# Designing a minibinder against phage tail protein I

The target is phage tail protein I from Alphaproteobacteria, possibly a single domain of the full protein. The site is a mostly helical surface of mixed nonpolar and charged character, which a 68-residue minibinder meets chiefly through its helices 1 and 3. All structures and outcomes below are model predictions, untested by experiment.

Target sequence: MTDDVAALADFPLRLRMASWFSFVGTPLTDAEREDVEEYTQALGLGSLVLAELGDWREVEACIKQTDWDAAWWQAEEDRRKALFEQAQAKVGDMALTRALTNLSDKVSDIVHGAAAVAASRGGVADQGLTRSAAGAATMSAYQAAVEKAADVDVTKKTGGHAFAAKFRLFEAGHWPLCVRAGTFYIF

Starting binder sequence: MKKKKPISEPEAKILIRIFKKLGGDDPEVKKIAEKIADDFKDGKVVPSFTELFSIMIKVLANSSKKKE

Predicted starting complex, target first:
């Protein structure tokens, strides 16, 4: 079923090898900071201030805010929509939908367990935060898969791939959370 | 008065599916996810993918714990 889209054939292994939430609350490496920069530049947001969240309660406080940057999520929306249309044209509606559904189901199962473990190590037994973490990771994998399936363009891509960059941050064990007032928040 | 939908039907179905799955039996999650699914079927205004994502993250984070 995920085999219907050749571009996504390596995702099952990537999902198993990812460090899902293992490094939340720890400092980003230089490579991870470069991934943040690639993400923000690819979305046309320019350079943002970086705020590294320290624990699950800081994440919850950030989630509760109502000032998540509208320009940021509009940029993600526009990028994802364009890539989804390109992916449909390349691989067909049914094959793409089947592959993305199967991928999303698989990711959600893996990341829900991983989020629960990471929250427990952080001293938090909060089912809601665990569900929210799993949702964010699942949607990042979805976006990365759409981007990967759409990569039919023969022209070189420069400036990075937004969703691949965000997904690498999740794979590295962090949770890129949101943008607020020119600041990129990551756990 | 026909409007273009901000999210494609296949993507909406996937997002709603994951939202319901992660929310489990939480009644608030079920109510919101079902309302979104019904609004989509009825051709009403449906939030964008990013709006649905934001709703999912926030609603899941606040999902009820089992009562005593």
């Amino acid at each position: 079923m995920t085999d219907d889209v050749a571009a996504l054939a390596d995702f099952p292994l990537r999902l198993r090898m990812a460090s899902w939430f293992s490094f939340v609350g720890t400092p980003l490496t230089d490579a991870e900071r470069e991934d943040v920069e690639e993400y923000t530049q690819a979305l046309g947001l320019g350079s943002l201030v970086l705020a590294e969240l320290g624990d699950w309660r800081e994440v919850e406080a950030c989630i509760k805010q109502t000032d998540w940057d509208a320009a940021w999520w509009q940029a993600e929306e526009d990028r994802r929509k364009a890539l989804f249309e390109q992916a449909q044209a390349k691989v067909g509606d049914m094959a793409l939908t089947r592959a993305l559904t199967n991928l999303s189901d698989k990711v959600s199962d893996i990341v829900h367990g991983a989020a629960a473990v990471a929250a427990s190590r952080g001293g938090v037994a909060d089912q809601g935060l665990t569900r929210s973490a799993a949702g964010a990771a699942t949607m990042s994998a979805y976006q990365a898969a759409v981007e990967k399936a759409a990569d039919v363009d023969v022209t070189k891509k420069t400036g990075g791939h937004a969703f691949a960059a965000k997904f690498r941050l999740f794979e590295a064990g962090h949770w890129p959370l949101c943008v607020r007032a020119g600041t990129f928040y990551i756990f | 008065m026909k409007k273009k939908k901000p999210i494609s039907e296949p993507e909406a179905k996937i997002l709603i599916r994951i939202f319901k799955k992660l929310g489990g039996d939480d009644p608030e999650v079920k109510k919101i996810a079902e309302k979104i699914a019904d609004d989509f079927k009825d051709g009403k205004v449906v939030p964008s993918f990013t709006e649905l994502f934001s709703i999912m993250i926030k609603v899941l984070a606040n999902s009820s714990k089992k009562k005593e």

Each design makes one or more swaps in the incumbent, the best binder so far, and is compared with it. Swapped residues always belong to the binder, and the partners they contact belong to the target.

## Helix 1 and the centre of the site

The first design is I18Q+L60H. Binder Ile18 rests on target Ser104, Thr138 and Met139, and Leu60 on Arg131 and Ser132. In a word, the predicted result is worse. Gln18 hydrogen-bonds to Asp105 and Ser108 but leaves Met139, while His60 touches only Gly128. The new polar bonds may not repay the lost nonpolar contact, though either swap could be responsible.

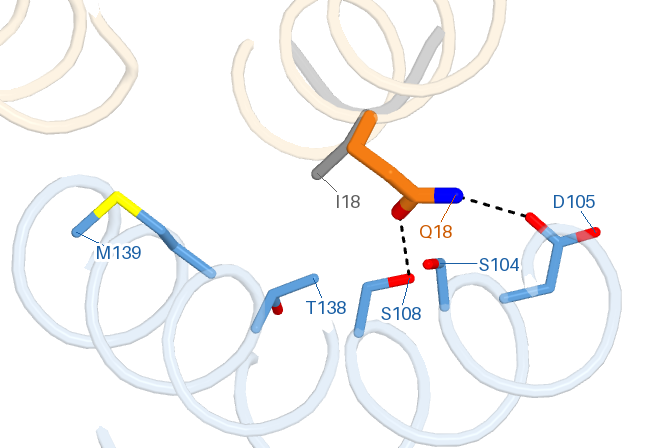
I18Q beside target Ser104, Asp105, Ser108, Thr138 and Met139, with the old side chain gray, the new one orange and target residues blue. The close-ups each come from a single predicted structure, whose polar contacts are dashed; the text goes by what most predictions agree on, which may be fewer bonds.

I14N+I18D+L22E alters Ile18 and two neighbours: Ile14, which lies against target Leu100, Thr101 and Tyr142, and Leu22, which meets Ala134 and bonds through its backbone to Arg131. Judged against the incumbent, it confers greatly diminished predicted binding. No reliable bound arrangement emerges. Polar and acidic groups probably cost too much to bury along this hydrophobic face.

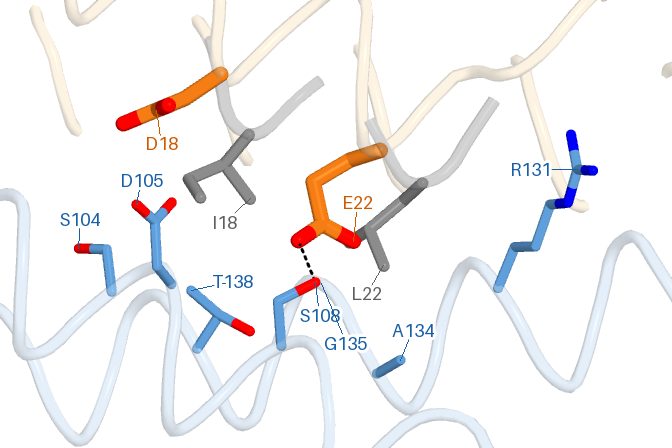
L22E and I18D near target Ser104, Asp105, Arg131, Ala134 and Thr138.

I18V+F53Y shortens Ile18, over target Ser104, Thr138 and Met139, and adds a hydroxyl to Phe53, over Ala136 and Met139. For this variant, the modelled strength of binding persists roughly unchanged. Val18 gives up only Ser104, and Tyr53 keeps both partners. Conservative swaps that leave Met139 covered seem tolerated, and the incumbent stays.

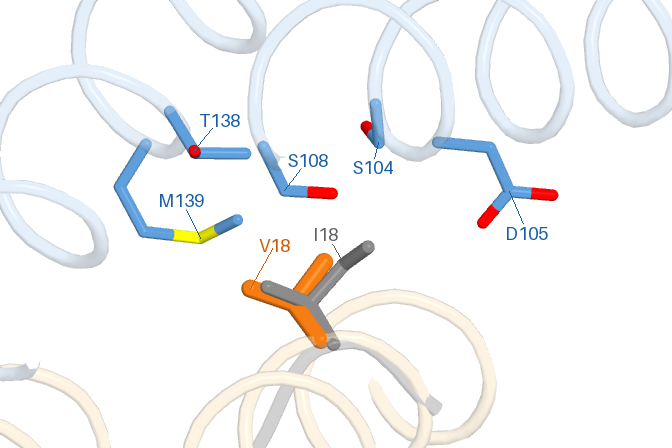
I18V with target Ser104, Thr138 and Met139.

## The C-terminal end of helix 3

I14M+A61R replaces Ile14, on target Leu100, Thr101 and Tyr142, and Ala61, on Ile63. There is reason to expect that it makes binding much weaker. The binder can no longer be placed with certainty. Arginine may be too large for the space beside target Ile63, but methionine's share cannot be separated.

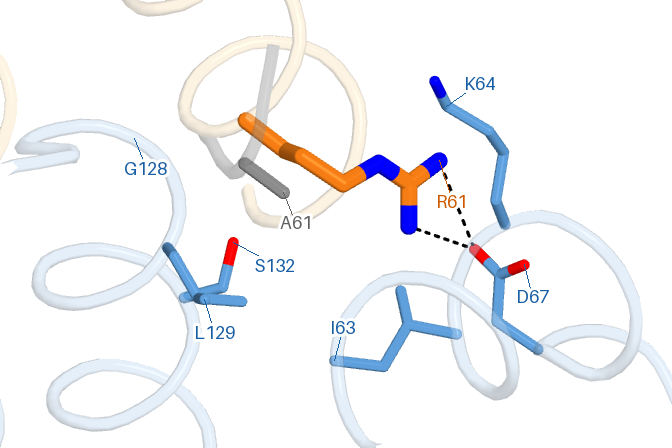
A61R among target Ile63, Lys64, Leu129 and Ser132.

L22I+A61F changes Leu22, beside target Ala134 and Arg131, and again Ala61, beside Ile63. The predicted call: worse. Ile22 adds contact with Ser108 and Gly135, and Phe61 extends to Glu60, Lys64 and Leu129. Meanwhile binder Lys21 loses its polar bonds to target Asp105 and Ser108. The wider contact may come at the price of a shifted fit.

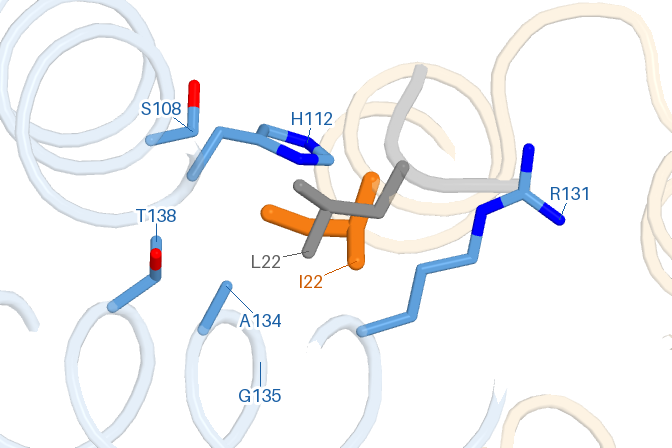
L22I near target Ser108, Arg131, Ala134 and Gly135.

A61T alone slightly enlarges the alanine facing target Ile63. Summed up briefly, the prediction is far worse. Thr61 keeps Ile63 and hydrogen-bonds to Ser132, yet binder Ile57 leaves target Ala136 and binder Lys58 loses its bond to the Ile63 backbone. Position 61 appears to need a small residue, consistent with the arginine and phenylalanine designs.

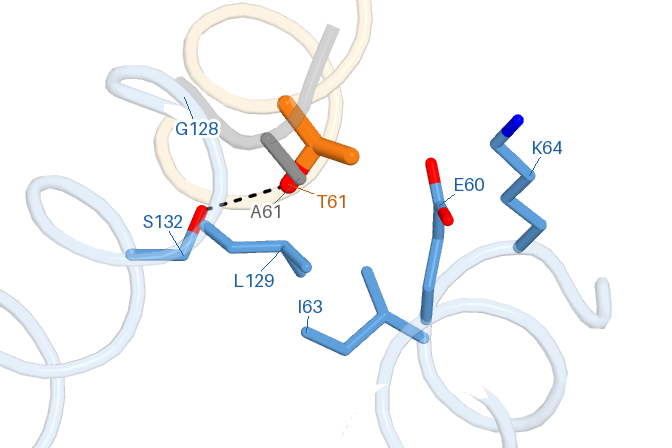
A61T between target Ile63, Leu129 and Ser132.

K58R+N62F replaces Lys58, which hydrogen-bonds to the backbone of target Ile63 and Gln65, and Asn62, which has no lasting partner. Set against the incumbent, it confers improved binding in the model. Arg58 retains both bonds, and Phe62 lies across Glu60, Ile63 and Lys64. The newly covered surface is a plausible cause, although neither swap is tested alone. Both are carried forward.

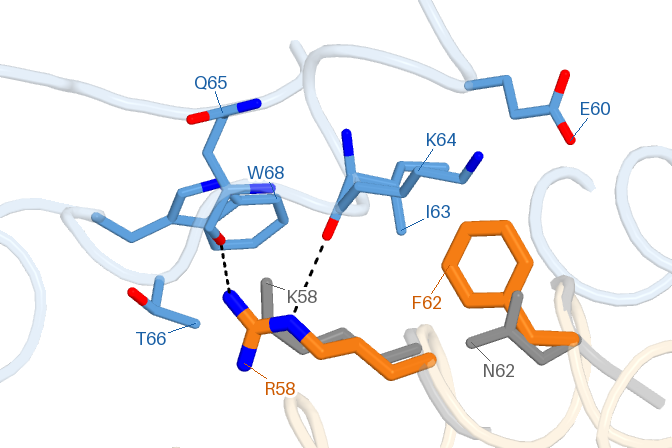
K58R and N62F along target Glu60, Ile63, Lys64 and Gln65.

## Around target Arg80 and Trp73

E11K reverses the charge of Glu11, which forms a salt bridge with target Arg80, touches Phe84 and hydrogen-bonds to Tyr142. For this variant, the predicted strength of binding shrinks sharply. The model finds no dependable way to seat the binder. Lysine presumably trades attraction to Arg80 for repulsion.

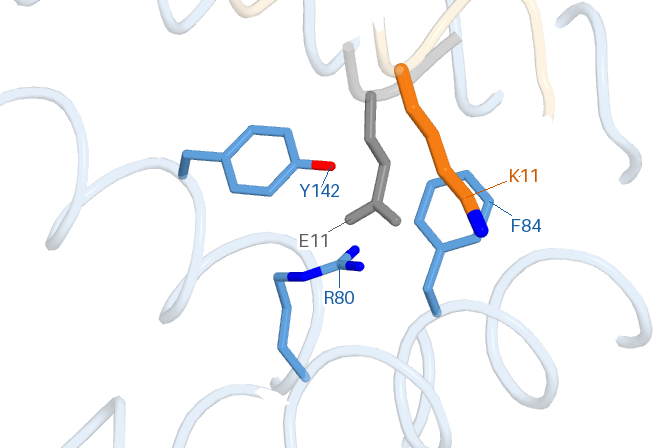
E11K facing target Arg80, Phe84 and Tyr142.

F49V removes the ring of Phe49, which nestles against target Arg80 and Tyr142. There is reason to expect weaker binding. Val49 holds only a backbone hydrogen bond to Glu77, and the contacts of helix 1 rearrange. Valine is probably too short to fill the space the ring occupies.

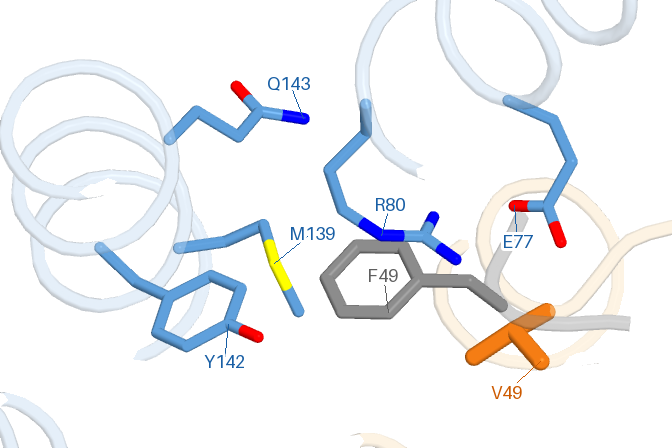
F49V near target Glu77, Arg80, Met139 and Tyr142.

S54I replaces Ser54, which makes no persistent contact in the incumbent. The computed call: better. Ile54 settles against target Trp68 and Trp73. A branched hydrocarbon can shield these aromatic rings from water as serine cannot, which likely explains the gain. This design becomes the incumbent.

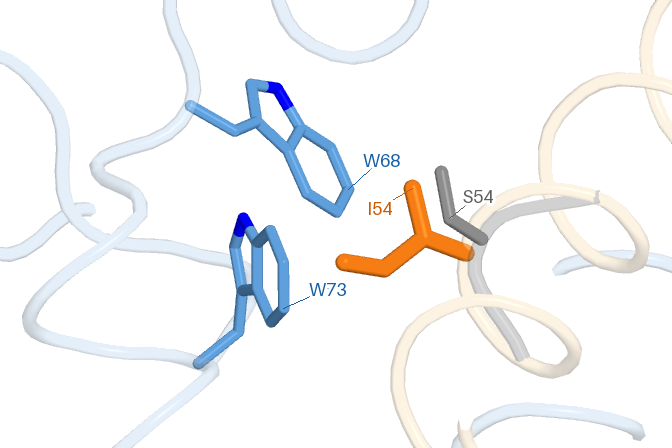
S54I beside target Trp68 and Trp73.

E11A+S63K removes the Glu11 carboxylate paired with target Arg80 and replaces Ser63, which hydrogen-bonds to Arg131. The prediction, in short, is much worse. Ala11 only grazes its former partners, and binder Lys63 finds no stable one. Together with E11K, this suggests that the salt bridge matters, though the swap near Arg131 may also contribute.

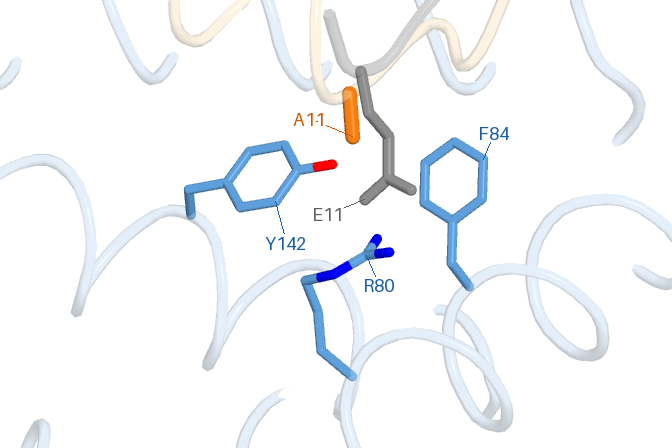
E11A opposite target Arg80, Phe84 and Tyr142.

L22M+F53Y+R58P changes Leu22, now on target His112 and Ala134; Phe53, on Ala136 and Met139; and Arg58, bonded to the backbone of Ile63 and Gln65. Relative to the incumbent, it confers severely diminished predicted binding. Met22 reaches only Gly135, Tyr53 only Met139, and Pro58 loses both bonds. Proline is a likely suspect because it also disrupts helices, and tyrosine is tolerated in the earlier pairing, but no swap is isolated.

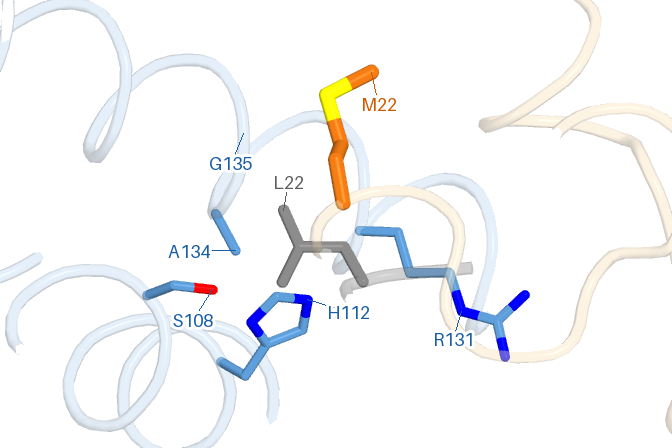
L22M near target His112, Ala134 and Gly135.

T50S takes a methyl group from Thr50, which touches target Trp73 and Glu77 and hydrogen-bonds to the latter. For this variant, computed binding holds at a similar strength. Ser50 preserves these interactions and adds a bond to the Trp73 backbone. The methyl seems dispensable, but the incumbent keeps threonine.

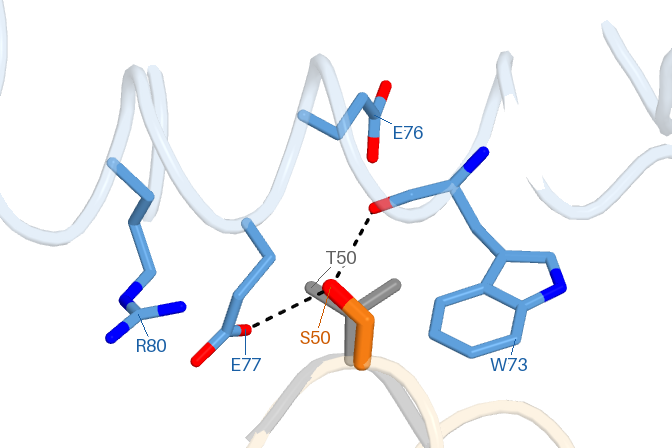
T50S with target Trp73 and Glu77.

## The helix 3 face and the polar rim

I57V+R58H shortens Ile57, which sits among target Ile63, Ser132, Gly135 and Ala136, and replaces Arg58, the hydrogen-bond donor to Ile63 and Gln65. The models give reason to expect weaker binding. Val57 keeps just Ile63 and its backbone bond to Ser132, while His58 scarcely reaches Ile63. Both side chains may simply be too short.

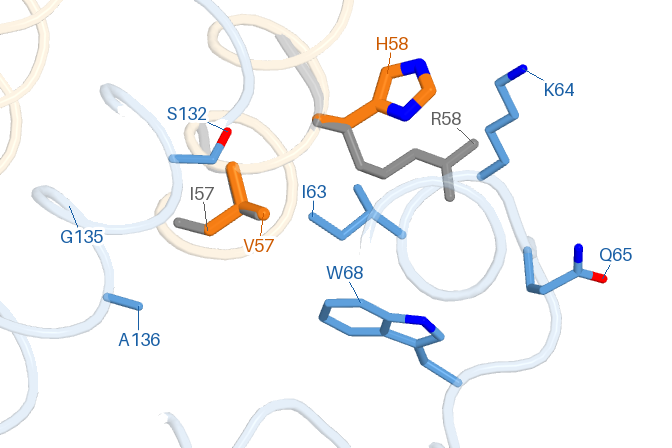
I57V and R58H near target Ile63, Gln65, Ser132, Gly135 and Ala136.

K21Y replaces Lys21, which forms salt bridges with target Asp105 and Asp109. The predicted call: no real difference. Tyr21 lies against Ser108 and Asp109 and hydrogen-bonds to Asp109. These contacts may compensate for the lost charge pairs, which are often worth little when exposed to water. The incumbent is retained.

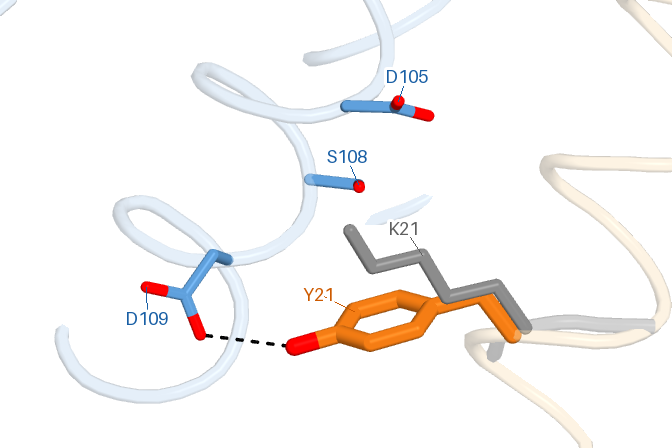
K21Y beside target Asp105, Ser108 and Asp109.

S48M+F49E+K65Y changes Ser48, on target Glu77; Phe49, on Arg80, Met139 and Tyr142; and Lys65, which pairs with Glu60 and Asp126. In brief, the modelled outcome is far worse. Met48 has no regular partner, and Tyr65 only brushes Glu60 and Lys64. Glu49 pairs with Lys81 but sits near the like charge of Glu77. Losing the ring probably hurts, as with F49V, and the other swaps may add to the cost.

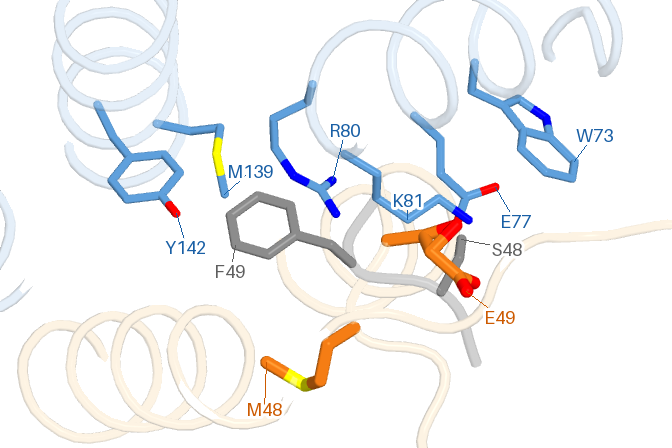
F49E and S48M near target Glu77, Arg80, Lys81 and Tyr142.

E51Y+I57V replaces Glu51, which touches target Trp73, and again trims Ile57, in its hollow by Ile63, Gly135 and Ala136. Compared with the incumbent, it confers much poorer predicted binding. Tyr51 still touches only Trp73, and Val57 again leaves Gly135 and Ala136. The repeat suggests that isoleucine's extra carbon matters, although I57V is never tested alone and the contacts do not explain the larger drop.

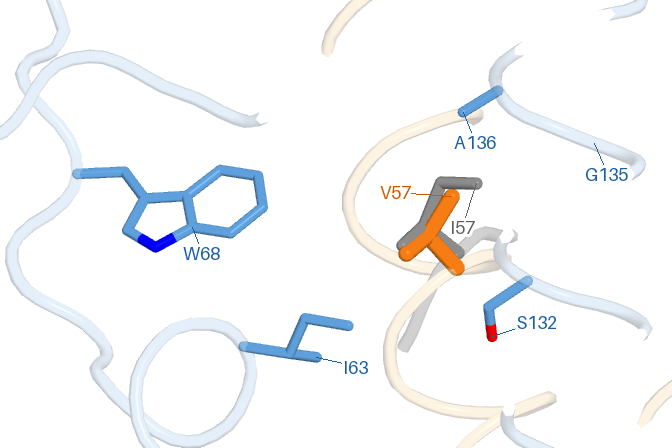
I57V among target Ile63, Ser132, Gly135 and Ala136.

P10S+S48T+F53I changes Pro10, in faint contact with target Phe84 and Thr97; Ser48, on Glu77; and Phe53, on Ala136 and Met139. For this variant, the predicted strength of binding grows. Ser10 meets Thr97, Thr48 keeps Glu77 and Ile53 keeps Met139, while binder Arg58 now leans on target Ile63 and Trp68. Helix 3 may seat more closely, but no single swap can be credited. All three are kept.

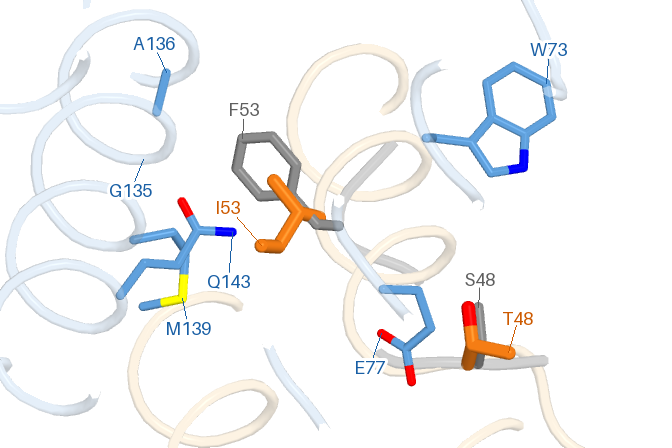
F53I and S48T near target Trp73, Glu77, Ala136 and Met139.

## The complete interface

The best design overall combines P10S+S48T+F53I+S54I+K58R+N62F. It is predicted to bind far better than the starting design, with a confidently modelled interface.

Final binder sequence: MKKKKPISESEAKILIRIFKKLGGDDPEVKKIAEKIADDFKDGKVVPTFTELIIIMIRVLAFSSKKKE

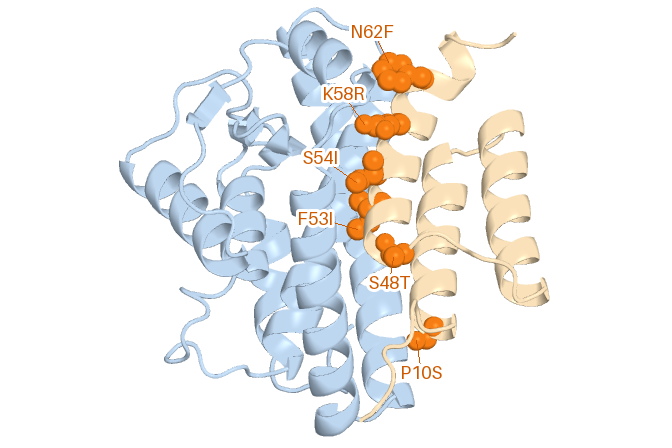
The final complex, with the target pale blue, the binder pale orange and side chains that differ from the start as orange spheres.

On helix 1, the predictions favor an acidic residue at binder position 11, opposite target Arg80, followed by a hydrophobic stripe at 14, 18 and 22 that runs from target Leu100 and Tyr142 past Met139 to Ala134. The rim is more forgiving, with lysine or tyrosine serving at binder position 21.

On helix 3, they favor phenylalanine at binder position 49, against target Arg80 and Tyr142, and isoleucine at 54, against Trp68 and Trp73. Position 50 accepts either small hydroxyl residue beside target Glu77, and 53 accepts aromatic or branched side chains over Met139. Around target Ile63, the preferred set is isoleucine at 57, a long hydrogen-bond donor at 58, alanine at 61 and phenylalanine at 62, though only the alanine is tested by a lone swap.

The predictions argue against removing or reversing the charge at binder position 11, making the helix 1 stripe polar, shrinking 49, 57 or 58, and enlarging 61. They lean toward adding nonpolar contact at underused positions while leaving the closely fitted ones intact.